# Mutating a minibinder against UPF0125 protein RICGR_0110

The target was UPF0125 protein RICGR_0110 from Gammaproteobacteria.

Target sequence: MPFFQVDVVFADRSGEKIISILVPPNTCILAAIKLSGILLHFPQIHFKKNKVGIFGKLCTLDTPINAGDRIEIYQPLLIDPKKIRVNRAQKQKTSPYR

Starting binder: PPSLREFLAEMARLLREGELSARRFRRLLRRFVRRNPSPEVRRLARRLERHSPVIAIQIMEGEVARQ

A model of the two together, with the target as the first chain:
């Protein structure tokens, strides 16, 4: 049956990019991301580090998609919660950002 | 009154920690825009409302870190 429309979005410090594509039936998240070309725009995206989701909900790369889905590629989380707490305390003492 | 950077950092933190709903975030964002009515703030608010909370967090964290 016919192709359907989905969006793929990634945001970094310079802003967000949204790419709309038409995909065939039975397309999964990974296939849609590849078809969109967004990886060429952002070579820093690596699925070992960048998780993905739909409407703010984490998904696996093999998750099937539906018409109107907005596939989201997330920035990597901080490395480790224990390191995050230690690093935050040290960084807040010396951070130039407010 | 918080600066834009302070507001964005706190909203991102509360959303990330699950302490703030998307609906309440939108309400607080609209209030911040009313109290800080610059074109820059209005444009940013429209971008934030357009996306899911997870993408909105990332946009806010990027704005905080941009300096």
């Amino acid at each position: 049956m016919p192709f359907f429309q989905v969006d793929v979005v990634f945001a970094d410090r310079s802003g967000e990019k949204i790419i709309s594509i038409l995909v065939p039936p039975n397309t999964c998240i990974l296939a849609a991301i590849k078809l969109s070309g967004i990886l060429l725009h952002f070579p820093q995206i690596h699925f070992k580090k960048n998780k993905v989701g739909i409407f703010g909900k984490l998904c696996t790369l093999d998750t099937p998609i539906n018409a109107g889905d907005r596939i989201e590629i997330y920035q990597p989380l901080l490395i480790d919660p224990k390191k995050i707490r230690v690093n935050r305390a040290q960084k807040q003492k010396t951070s130039p950002y407010r | 009154p918080p600066s834009l950077r302070e507001f964005l950092a706190e909203m991102a933190r509360l959303l990330r920690e699950g302490e703030l709903s998307a609906r309440r975030f939108r309400r607080l964002l609209r209030r911040f825009v009313r109290r800080n009515p610059s074109p820059e703030v209005r444009r940013l608010a429209r971008r934030l409302e357009r996306h899911s909370p997870v993408i909105a967090i990332q946009i806010m964290e990027g704005e905080v870190a941009r300096q």

All structures and effects on binding were computed with a model, not measured.

## Step 1: Gln58 to Asn

Changing the binder's Gln58 to Asn, in helix 4, weakened predicted binding. The glutamine had rested against target Tyr74 and Gln75 and hydrogen-bonded to the Gln75 backbone. Asparagine is one carbon shorter and may have reached less well in this setting, but the variant could not be placed reliably.

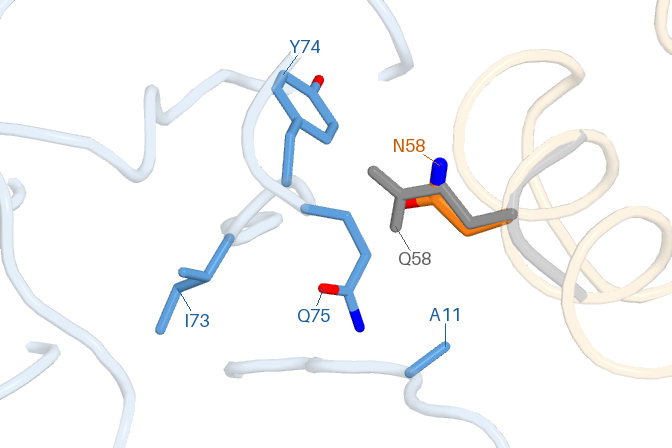
Gln58 to Asn, with the old side chain in gray, the new in orange, and target residues including Tyr74 and Gln75 in blue. Each close-up shows one of several predicted models, with close polar atoms joined by dashes; a bond that most other predictions lack is treated as absent in the text.

## Step 2: His51 to Leu, Ala65 to Glu

This pair made a poorer predicted binder, with an uncertain pose. In a binder loop, His51 had touched target Ile18 and formed hydrogen bonds with Glu16 and Arg70 that a leucine side chain cannot make. Binder Ala65 had only grazed target Arg13. Either mutation could have been responsible.

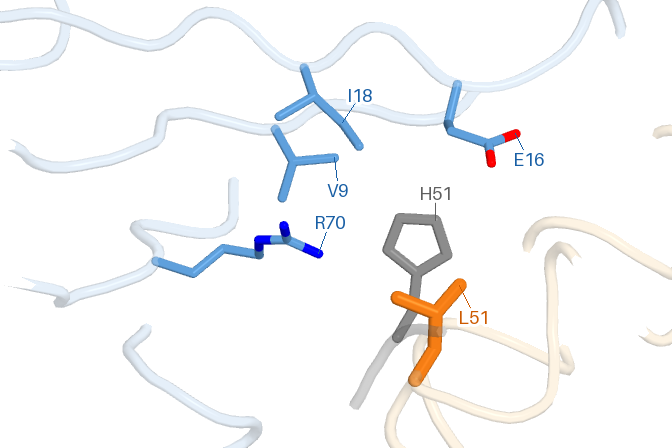
His51 to Leu beside target Glu16, Ile18 and Arg70.

## Step 3: Ser52 to Tyr

The modelled interface deteriorated with Ser52 to Tyr. This small loop residue had nestled against target Phe55 and hydrogen-bonded to Glu72. A bulky ring may not fit there, though no dependable structure emerged to show it.

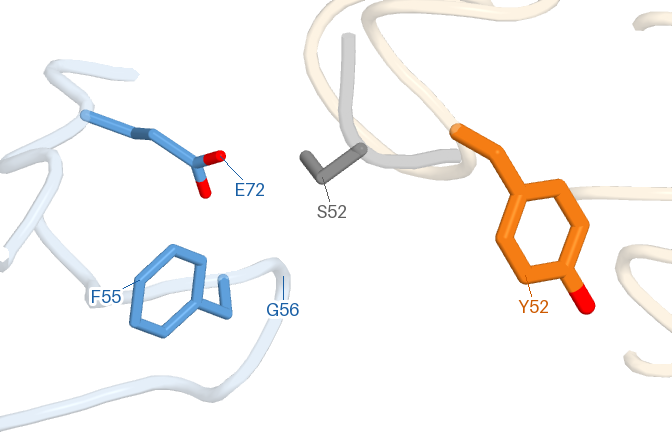
Ser52 to Tyr near target Phe55, Gly56 and Glu72.

## Step 4: Ile55 to Asn

Ile55 to Asn, in helix 4, was predicted to be damaging. The isoleucine had sat among target Val9, Glu72 and Tyr74. The new contacts were uncertain, but a polar amide probably suited this largely hydrophobic patch poorly.

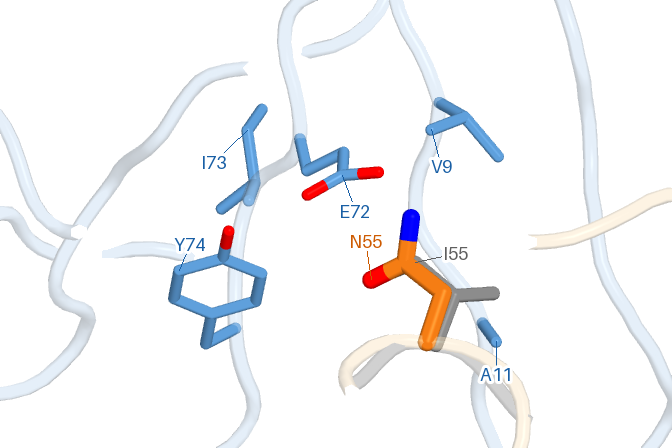
Ile55 to Asn among target Val9, Glu72 and Tyr74.

## Step 5: Arg50 to Tyr, Ile55 to Val, Gln58 to Tyr

The triple mutant was inferior by the score and lacked a reliable pose. Binder Arg50, in helix 3, had scarcely reached target Arg70. The other mutations shrank one neighbor of target Tyr74 and enlarged another, possibly disturbing the fit.

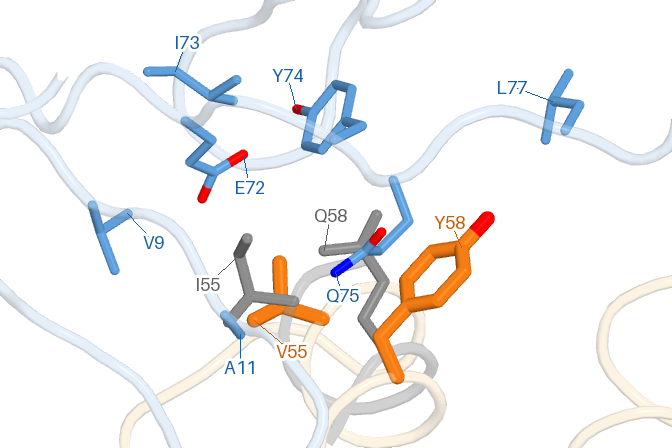
Gln58 to Tyr and Ile55 to Val near target Val9, Tyr74 and Gln75.

## Step 6: Arg5 to Glu, Gln58 to Asn, Arg66 to Asp

Predicted binding was far weaker. Binder Arg5 had made no lasting target contact, and Arg66 had only brushed target Arg13. The loss exceeded that from Gln58 to Asn alone, suggesting that the charge reversals added harm, but the pose was too uncertain to explain how.

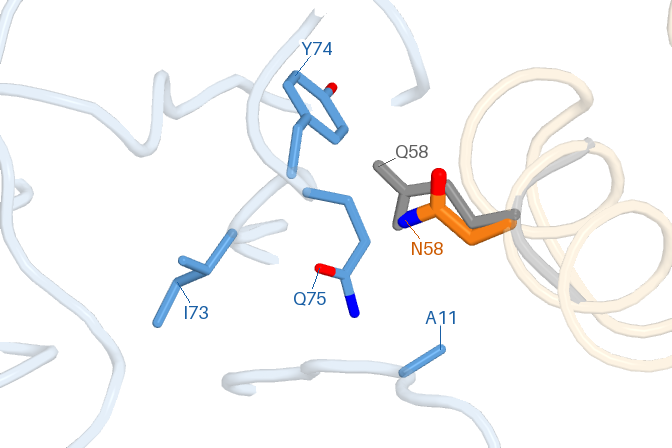
Gln58 to Asn beside target Ala11, Tyr74 and Gln75.

## Step 7: Ser52 to Lys, Ala65 to Asp

These mutations gave a much poorer predicted binder, so the starting sequence remained the best design so far. Lysine might seem a natural partner for target Glu72, yet it may, like tyrosine, have been too large for the serine's space. The aspartate could also have contributed, and the variant's placement was unresolved.

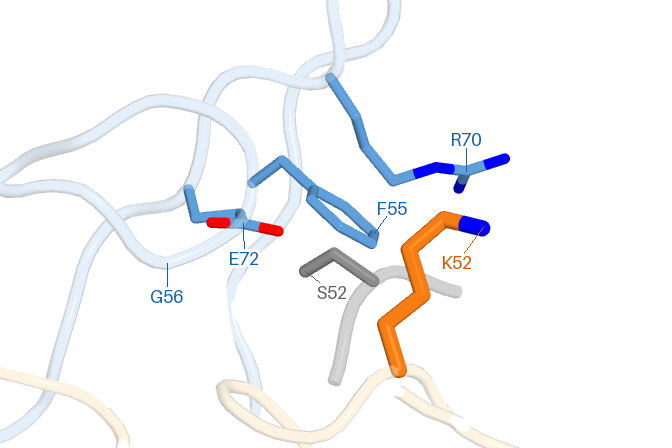
Ser52 to Lys near target Phe55, Arg70 and Glu72.

## Step 8: Gly62 to Phe

With Gly62 to Phe, the modelled interface improved greatly. This helix 4 glycine had hardly met target Arg13, whereas the ring lay against Asp12, Arg13 and Gln75, probably covering previously unused surface. The binder shifted, and its Glu61 gained contact with target Leu78. This became the best design so far.

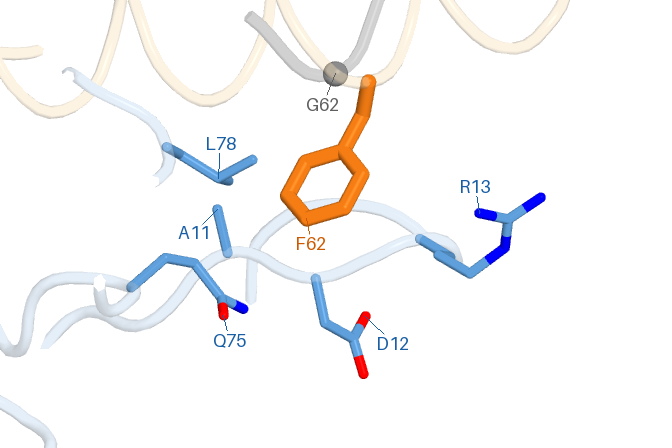
Gly62 to Phe among target Asp12, Arg13 and Gln75.

## Step 9: Arg43 to Ala, Val54 to Trp, Gln58 to Asn

The combination strengthened predicted binding and was carried forward. In helix 4, Val54 had touched target Gly56 and Tyr74; tryptophan spanned Leu58, Tyr74 and Leu77 and hydrogen-bonded to the Gln75 backbone. Binder Asn58 preserved the glutamine's bond to that backbone, while position 43 made no steady contact either way.

The pose moved again, bringing Leu8 of binder helix 1 against target Ile79, and its neighbors Leu15 and Arg16 against target Leu77. The broader interface may explain the gain, though no single mutation can be credited. Notably, Asn58, unfavorable alone in step 1, was accommodated in these new surroundings.

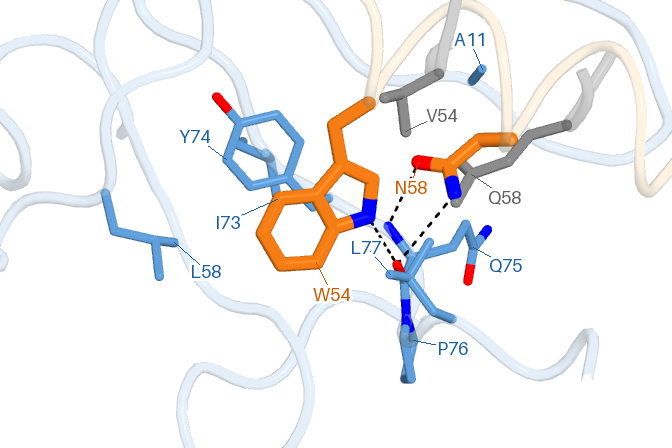
Gln58 to Asn and Val54 to Trp near target Leu58, Tyr74, Gln75 and Leu77.

## Step 10: Leu8 to Met, His51 to Phe

This variant was superior by the score and became the best design so far. Binder Met8 kept the leucine's contact with target Ile79. Phe51 gave up the histidine's hydrogen bond to target Glu16 but lay across Val9, Glu16 and Ile18, plausibly a useful trade for hydrophobic contact, although the mutations were not separated. Binder Arg47 lost its close packing with target Glu16 while retaining the salt bridge.

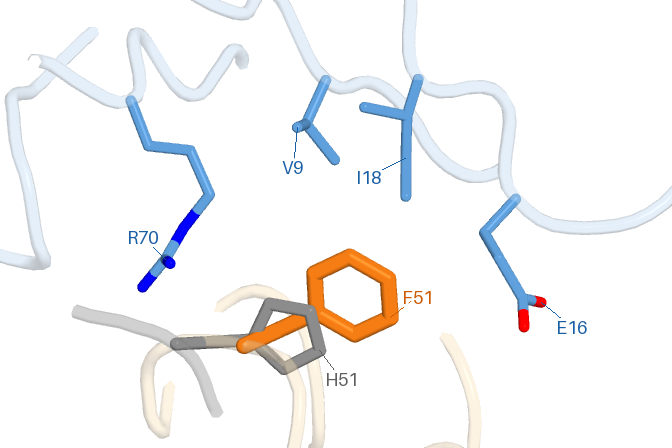
His51 to Phe beside target Val9, Glu16 and Ile18.

## Step 11: Phe62 to Glu

Predicted binding was weaker with Phe62 to Glu. The glutamate still touched target Asp12 and Arg13 and even hydrogen-bonded to Gln75. That bond apparently could not offset losing the broad ring or placing a negative charge beside Asp12.

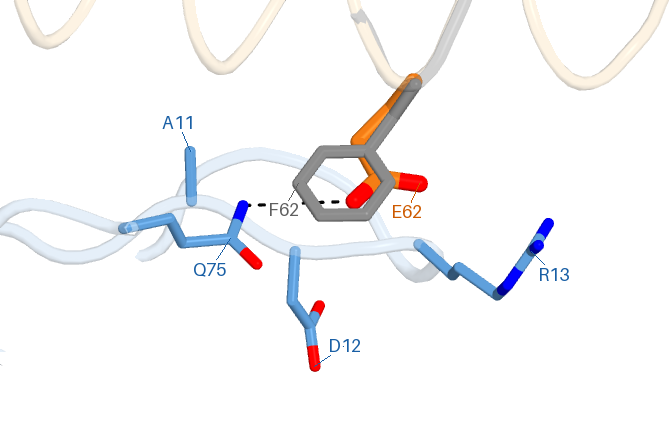
Phe62 to Glu among target Asp12, Arg13 and Gln75.

## Step 12: Ala9 to Met, Glu61 to Asn

The modelled interface deteriorated sharply. Binder Ala9 had skimmed target Ile79, while methionine reached Asp80; binder Trp54 also gained contact with target Lys51. Asn61, however, lost the glutamate's packing and backbone hydrogen bond with target Leu78, the likelier cause, though it was not tested alone.

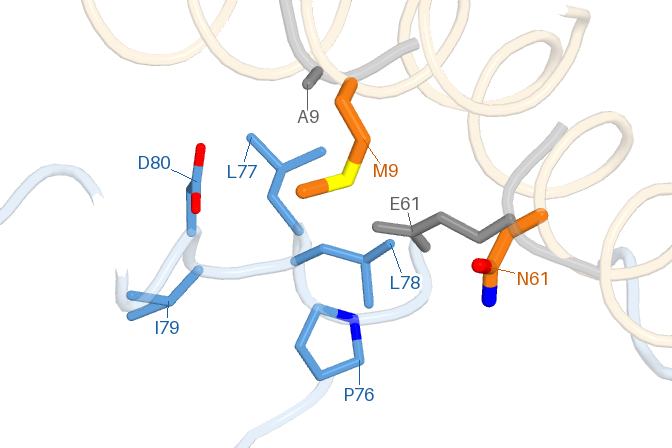
Glu61 to Asn and Ala9 to Met near target Leu78, Ile79 and Asp80.

## Step 13: Phe51 to Tyr, Trp54 to Met, Glu61 to Phe

Together these were predicted to be damaging. In a shifted pose, binder Tyr51 kept the phenylalanine's partners, but Met54 lost target Leu77 and the bond to the Gln75 backbone. Phe61 touched target Leu78 without hydrogen-bonding to it. Giving up these backbone bonds may have been costly.

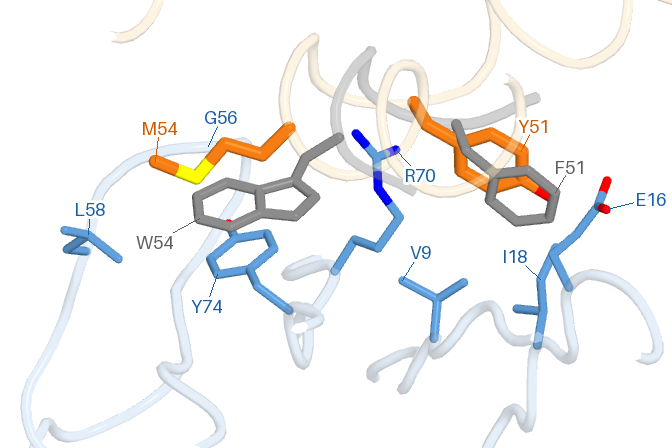
Trp54 to Met and Phe51 to Tyr near target Val9, Ile18, Leu58 and Tyr74.

## Step 14: Asn58 to Met

Asn58 to Met made a far poorer predicted binder. Methionine touched more of the target, at Phe10, Ala11, Tyr74 and Gln75, and binder Glu61 gained a bond to the target Ile79 backbone. Yet the amide's hydrogen bond to the Gln75 backbone was gone, which suggests that it mattered more than added packing.

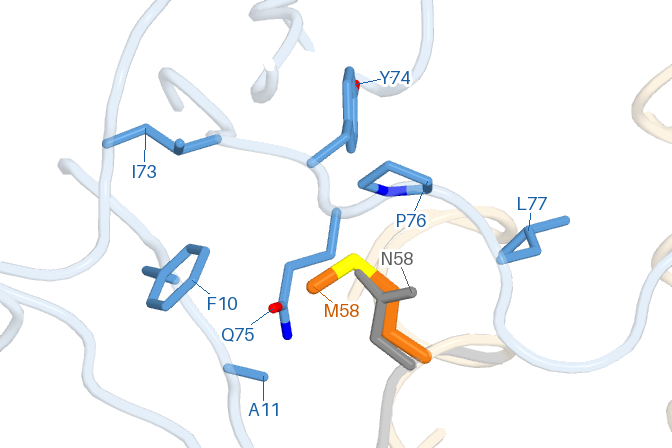
Asn58 to Met among target Phe10, Ala11, Tyr74 and Gln75.

## Step 15: Arg16 to Thr, Arg47 to His

The pair was inferior by the score. Binder Arg16 had leaned on target Leu77, which the shorter threonine merely grazed. In helix 3, His47 replaced the salt bridge to target Glu16 with a hydrogen bond. Binder Ile55 and Ile59 also lost contact with target Val9 and Glu16, respectively, so several losses may have added up.

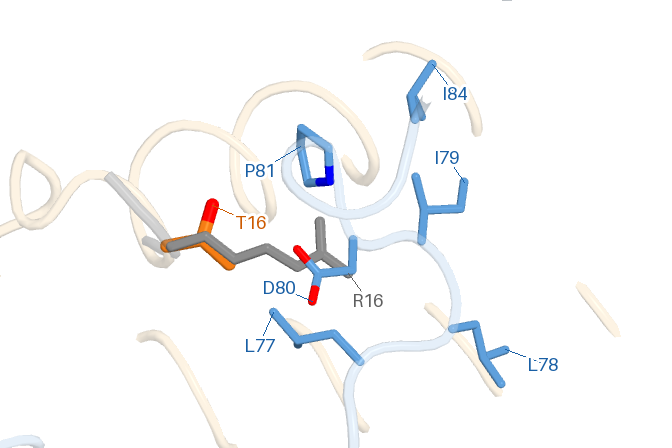
Arg16 to Thr near target Leu77, Asp80 and Pro81.

## Step 16: Ile57 to Leu

Ile57 to Leu weakened predicted binding. The helix 4 leucine settled against target Leu77, which the isoleucine had only brushed, so the contacts did not explain the loss.

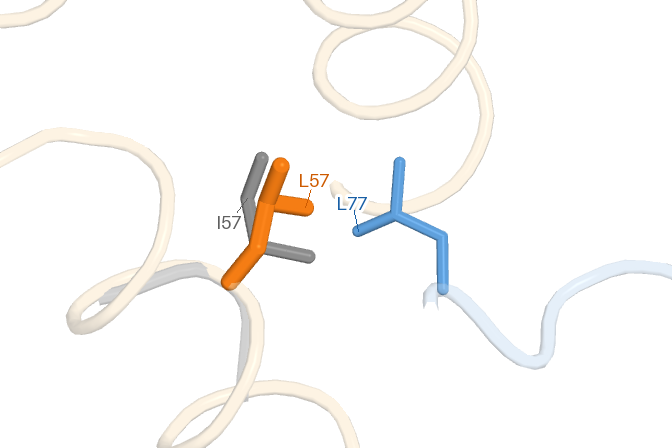
Ile57 to Leu beside target Leu77.

## What the predictions favor

The best design overall came from step 10 and was a far better predicted binder than the start. It carried Leu8 to Met, Arg43 to Ala, His51 to Phe, Val54 to Trp, Gln58 to Asn and Gly62 to Phe.

Final binder: PPSLREFMAEMARLLREGELSARRFRRLLRRFVRRNPSPEVRALARRLERFSPWIAINIMEFEVARQ

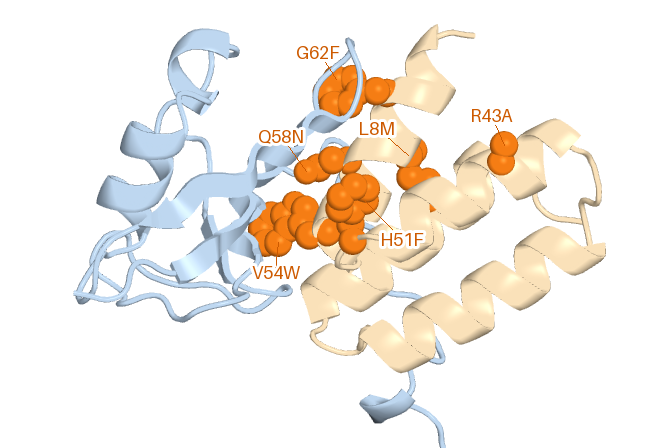
The final complex, with the target in pale blue, the binder in pale orange and the mutated side chains as orange spheres.

The predictions favor a binder whose helix 4 combines large nonpolar side chains with hydrogen bonds to the target backbone. Phe62, against target Asp12, Arg13 and Gln75, has the clearest support, as the only gain made by a single mutation. Trp54 and an amide at 58 bond to the target Gln75 backbone, Glu61 bonds to that of Leu78, and hydrophobic Ile55 covers target Val9 and Tyr74.

Around this core, the favored binder has a phenyl ring at 51, a small serine facing target Glu72, Arg47 paired with target Glu16, and helix 1 resting on target Leu77 and Ile79. The predictions argue against bulk at binder position 52, a polar residue at 55, an acid at 62, and trading backbone hydrogen bonds for extra packing.